Side-chain changes in a minibinder against the protease Prp

The target is the ribosomal processing cysteine protease Prp from Natranaerobius.

Target sequence: MIQVEVYRKKGKICGFKVEGHADYAREGEDIVCAAISALSLTGVFASEKLCNLSKQITQPEEGLLSLEMPTGLDEQQQQTYEIILETVIIGIYETAKNYPDYINIEDEGGEYSWN

Starting binder sequence: NEYNEEIKKELIEAFRKGIEFLKKEFGEEALEEEEEAFDEKIEEVEKEEDPKEAGIKLPKKLVEIVNKLQ

All structures and effects on binding described here are computational predictions, not measurements.

The first step puts tryptophan in place of the binder's Phe26, in helix 1, and leucine in place of Lys52, in helix 3. Phe26 rests against target Ile31 and Ala34, while Lys52 grazes target Glu86. Predicted binding places the pair far above the starting design, making this variant the reference, the design on which further changes are built. Trp26 keeps the old contacts and extends to target Gly28, Glu29 and Asp30, and Leu52 meets target Ile83. Both plausibly bury more surface, but their contributions cannot be separated.

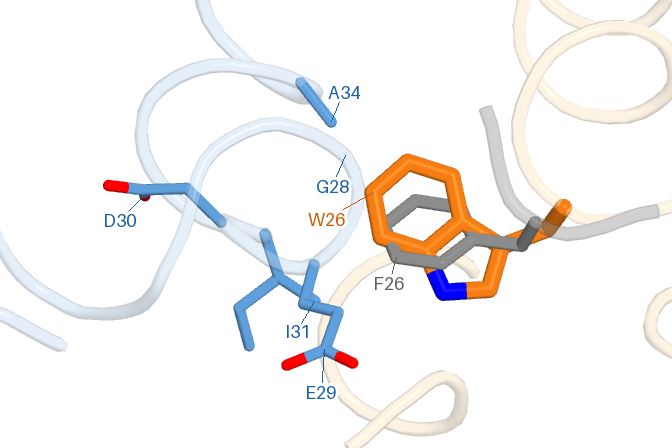
Tryptophan (orange) in place of binder Phe26 (gray), with target Gly28, Glu29, Asp30, Ile31 and Ala34 (blue). Throughout, dashed lines are the polar contacts of just the one model drawn; the discussion ignores those that don't recur across predictions.

Next comes leucine in place of binder Phe21, whose ring lies across target Ser37, Ala38 and Leu41. Introduced into the binder, leucine lowers the predicted affinity, so Phe21 stays. Leu21 reaches only Leu41, which suggests that coverage of this target helix is costly to lose when nothing compensates.

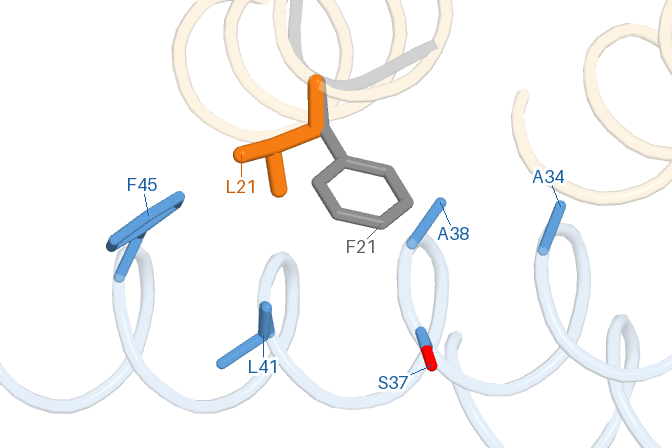
Leucine in place of binder Phe21, with target Ser37, Ala38 and Leu41.

Valine in place of binder Ile56 shortens a helix 3 side chain that only brushes target Ile90. This variant's computed binding is much weaker than that of the reference, and it is set aside. Val56 sits against Ile90, while binder Leu52 loses target Ile83 and binder Trp26 loses target Glu29 and Asp30. These shifts hardly explain so large a drop.

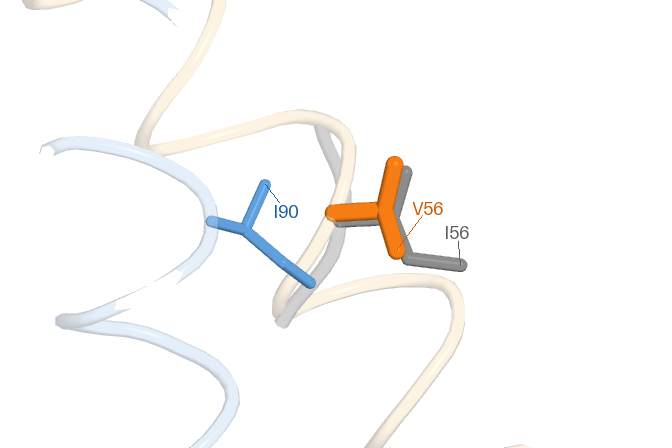
Valine in place of binder Ile56, with target Ile90.

The same valine in place of Ile56 is then paired with alanine in place of binder Pro59, which touches target Thr87 and Ile90. This variant is predicted to be a better binder than the reference, and both changes are carried forward. Val56 again meets Ile90, and Ala59 keeps only Thr87. Alanine is the sole difference from the previous step, so it accounts for the recovery. Proline lacks the backbone NH that a helix uses for hydrogen bonding, and replacing it probably lets helix 3 form more regularly.

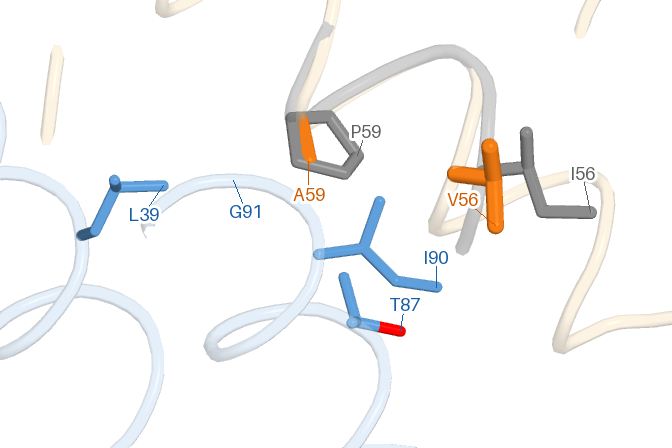
Alanine in place of binder Pro59 and valine in place of Ile56, with target Leu39, Thr87, Ile90 and Gly91.

The following step tries leucine in place of binder Lys17, which leans on target Phe45, and tryptophan in place of binder Val63, which meets target Gly91 and Glu94. The prediction puts the pair far below the reference, and neither is kept. No reliable bound arrangement emerges, so there are no new contacts to read. Tryptophan may be too bulky for the valine's site, though the loss of lysine could also matter.

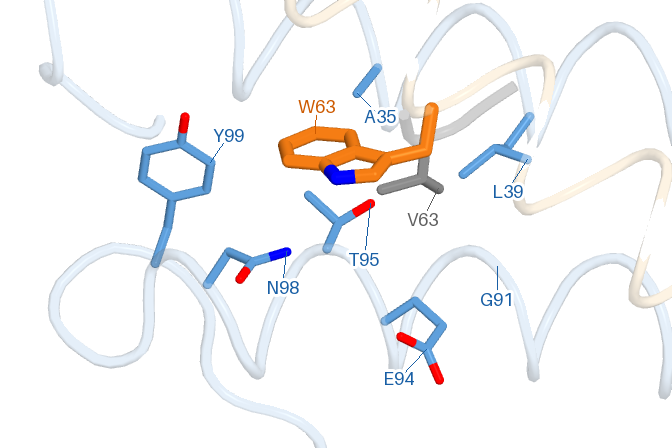
Tryptophan in place of binder Val63, with target Leu39, Gly91, Glu94 and Thr95.

Glycine in place of binder Glu10 removes a helix 1 side chain that lies against target Leu50. The change improves the modelled affinity and joins the reference. Gly10 makes only slight contact with Leu50, and binder Glu13 gains a salt bridge to target Lys49, although binder Ile7 and Trp26 lose target Ile83 and Ile31, respectively. Glycine usually destabilizes a helix, so the benefit may come from leaving room for helix 1 to settle against the target.

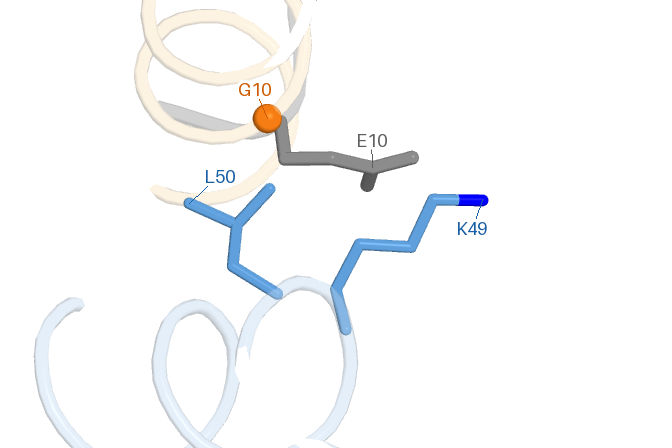
Glycine in place of binder Glu10, with target Lys49 and Leu50.

Further along helix 1, the binder takes phenylalanine in place of both Leu22 and Trp26, which now touch target Ala38 and Ala34, respectively. Binding of this variant is predicted to be weaker, and the reference stands. Both new rings reach target Ile31 and Ala34, and Phe26 also meets target Glu29, but the backbone of binder Ala14 loses its hydrogen bond to target Thr42. Two rings sharing a patch may displace the middle of the helix.

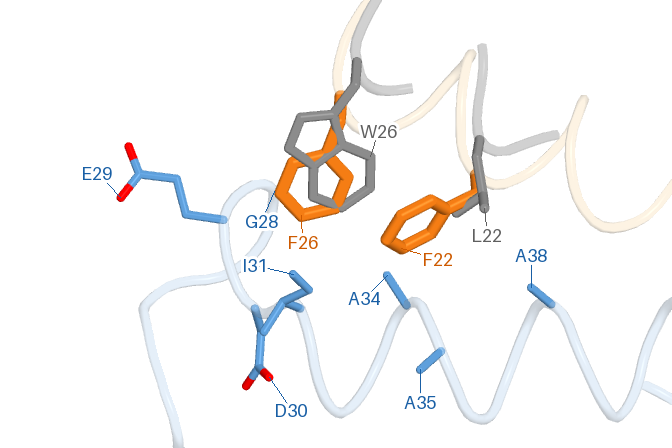
Phenylalanine in place of binder Leu22 and Trp26, with target Glu29, Ile31, Ala34 and Ala38.

Glutamate in place of binder Gly10 is next combined with alanine in place of binder Gly55. The glycines lie just within reach of target Leu50 and Thr87, respectively. The variant is computed to be a much worse binder than the reference and is dropped. It cannot be placed on the target with confidence. Glutamate was compatible with a bound structure earlier, which casts suspicion on crowding by Ala55, but that change is not tested alone.

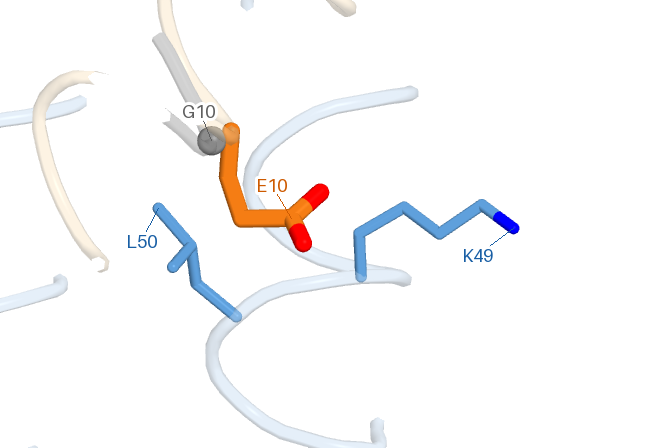
Glutamate in place of binder Gly10, with target Lys49 and Leu50.

Another step gives the binder tyrosine in place of Gly10, near target Leu50, and phenylalanine in place of Leu11, which loosely borders target Ala46, Leu50, Ile83, Ile84 and Thr87. Predicted binding falls far below the reference, so both are discarded. Tyr10 lies on target Lys49 and Leu50, and Phe11 engages the leucine's neighbours except Leu50. The salt bridge from binder Glu13 to Lys49 disappears, perhaps because the added bulk wedges the helices apart.

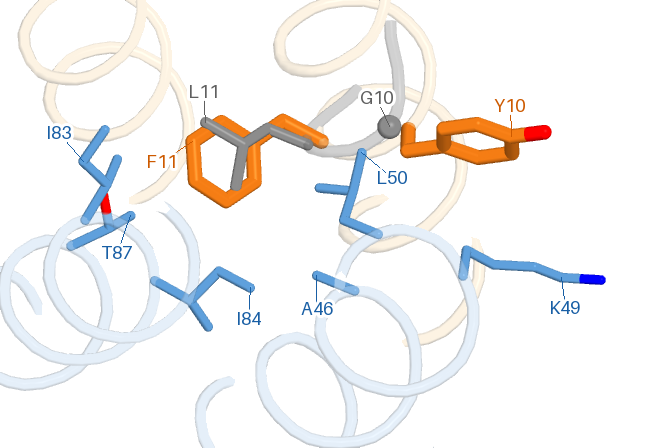
Tyrosine in place of binder Gly10 and phenylalanine in place of Leu11, with target Ala46, Lys49, Leu50, Ile83, Ile84 and Thr87.

Lysine in place of binder Glu6, which skims target Leu50, comes with leucine in place of binder Phe15, which spans target Thr42 and Thr87. Together they leave the expected affinity about the same and are not adopted. Lys6 rests on Leu50, and Leu15 keeps only Thr42. Binder Ala59 loses Thr87, but binder Ile7 and Leu52 gain target Ile83, and binder Leu11 gains target Ile84, possibly an even trade.

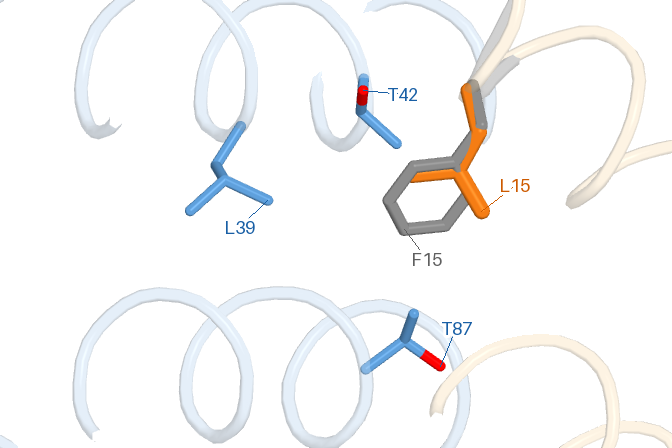
Leucine in place of binder Phe15, with target Leu39, Thr42 and Thr87.

Leucine in place of binder Phe15 is then tried alone, removing the ring from target Thr42 and Thr87. Its computed binding is on par with that of the reference, which is retained. Leu15 again holds Thr42, and the same shifts appear around target Ile83, Ile84 and Thr87. They therefore follow from the leucine, whose smaller size may let its neighbours close in.

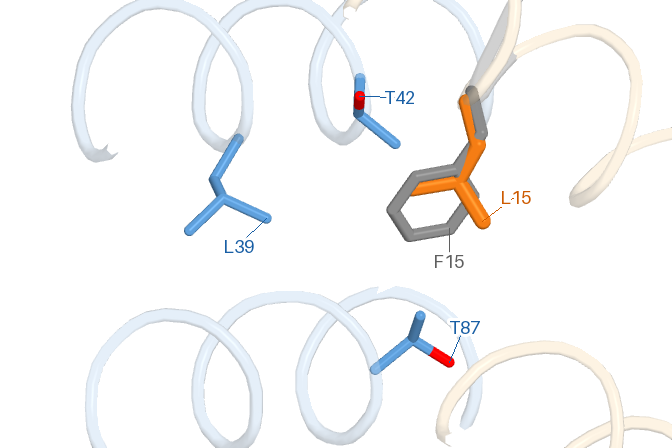
Leucine alone in place of binder Phe15, with target Leu39, Thr42 and Thr87.

The binder next receives phenylalanine in place of Trp26, which touches target Ala34, and glutamine in place of Asn67, which lightly contacts target Ile31, Asn98 and Tyr99. This variant is predicted to be about as good a binder as the reference and does not replace it. Phe26 covers target Glu29, Ile31 and Ala34, and the longer Gln67 forms a hydrogen bond to Asn98. Either aromatic ring may serve at position 26, unless the new bond masks a loss.

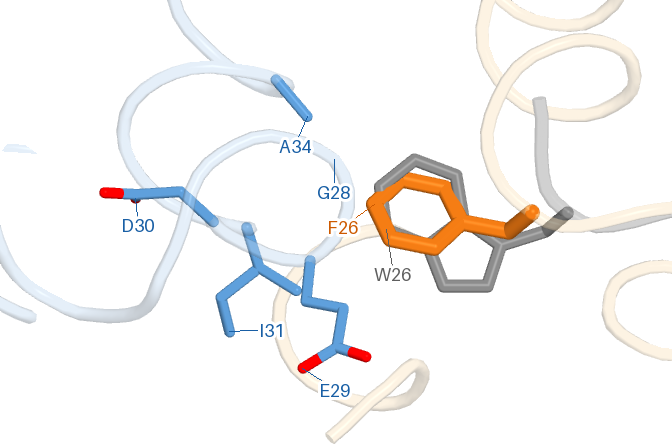
Phenylalanine in place of binder Trp26, with target Glu29, Ile31 and Ala34.

Leucine in place of binder Phe15, beside target Thr42 and Thr87, is now joined by asparagine in place of Asp50, a binder loop residue with no consistent target contact. The prediction places the pair roughly level with the reference, and neither is kept. Contacts match those of leucine alone, and Asn50 finds no lasting partner, so this loop charge seems unimportant.

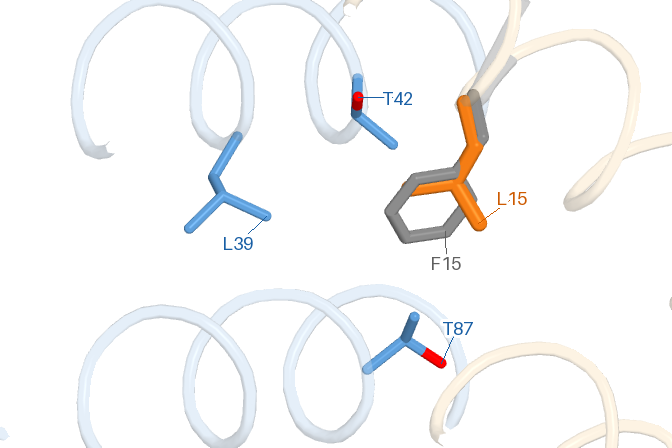
Leucine in place of binder Phe15, beside target Leu39, Thr42 and Thr87.

Serine in place of binder Gly10 adds a small polar side chain where glycine only grazes target Leu50. It sharply reduces the predicted affinity, and glycine stays. Ser10 presses against Leu50, and binder Ala59 loses target Thr87. A hydroxyl may be poorly accommodated against leucine, but the contacts do not explain the size of the penalty.

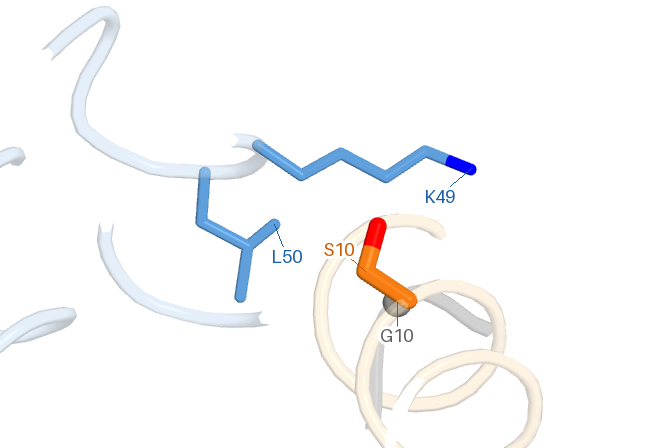
Serine in place of binder Gly10, with target Lys49 and Leu50.

Tyrosine in place of binder Phe15 and proline in place of binder Phe21 alter two rings, the first on target Thr42 and Thr87, the second on target Ser37, Ala38 and Leu41. Modelled binding is comparable to that of the reference, which remains unchanged. Tyr15 keeps the ring's contacts and adds hydrogen bonds to Thr87 and to the backbone of target Thr87 and Val88, while Pro21 touches only Leu41. The new bonds may offset the lost coverage and the strain of a helical proline, though neither change is isolated.

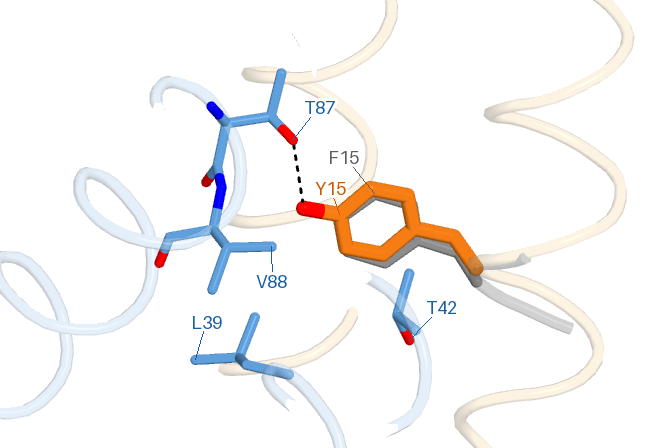
Tyrosine in place of binder Phe15, with target Leu39, Thr42, Thr87 and Val88.

Lysine in place of binder Glu6, on its own, reverses a charge at the fringe of target Leu50. The variant is expected to bind about as well as the reference and is not carried forward. Lys6 lies along Leu50, while binder Glu13 loses target Phe45. Charge at this edge appears to matter little.

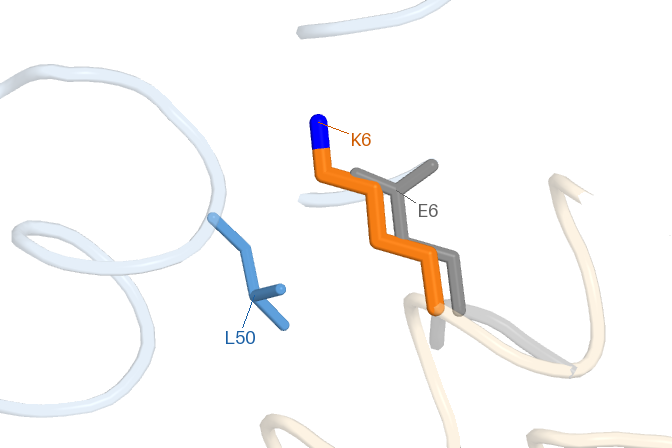
Lysine in place of binder Glu6, with target Leu50.

The best design overall carries Gly10, Trp26, Leu52, Val56 and Ala59. It is predicted to bind far better than the starting design, with a confidently modelled interface.

Final binder sequence: NEYNEEIKKGLIEAFRKGIEFLKKEWGEEALEEEEEAFDEKIEEVEKEEDPLEAGVKLAKKLVEIVNKLQ

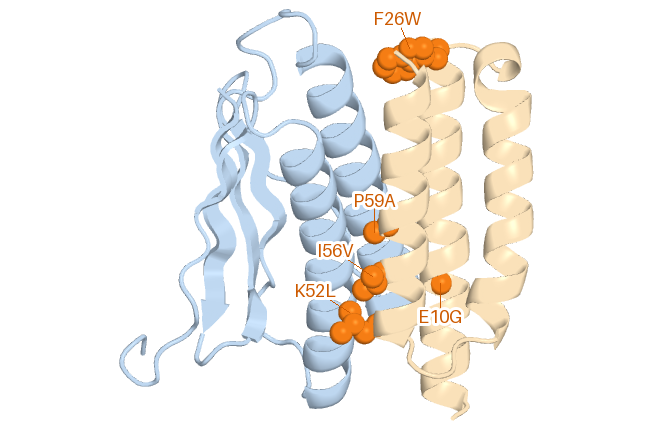
The final complex, with the target pale blue, the binder pale orange and the side chains that differ from the start as orange spheres.

The predictions favor a largely nonpolar binder face formed by helices 1 and 3. On helix 1, they favor glycine at position 10 opposite target Leu50, phenylalanine at 21 across target Ser37, Ala38 and Leu41, and an aromatic ring at 26 near target Ala34. Position 15 accepts phenylalanine or leucine against target Thr42, and possibly tyrosine. Polar links, never varied here, run from binder Tyr3, Glu13 and the Ala14 backbone to target Thr80, Lys49 and Thr42, respectively. On helix 3, alanine is favored over proline at 59, while binder Val56, Leu62, Val63 and Val66 lay aliphatic side chains against target Ile90, Leu39, Gly91 and Ile31.

The predictions argue against serine or glutamate at binder position 10, leucine at 21, and valine at 56 while Pro59 remains. They also disfavor the paired changes that add bulk at 10 and 11, 22, 55 or 63, although the blame there cannot be assigned to single residues. A close fit of the two helices appears to count for more than additional contacts.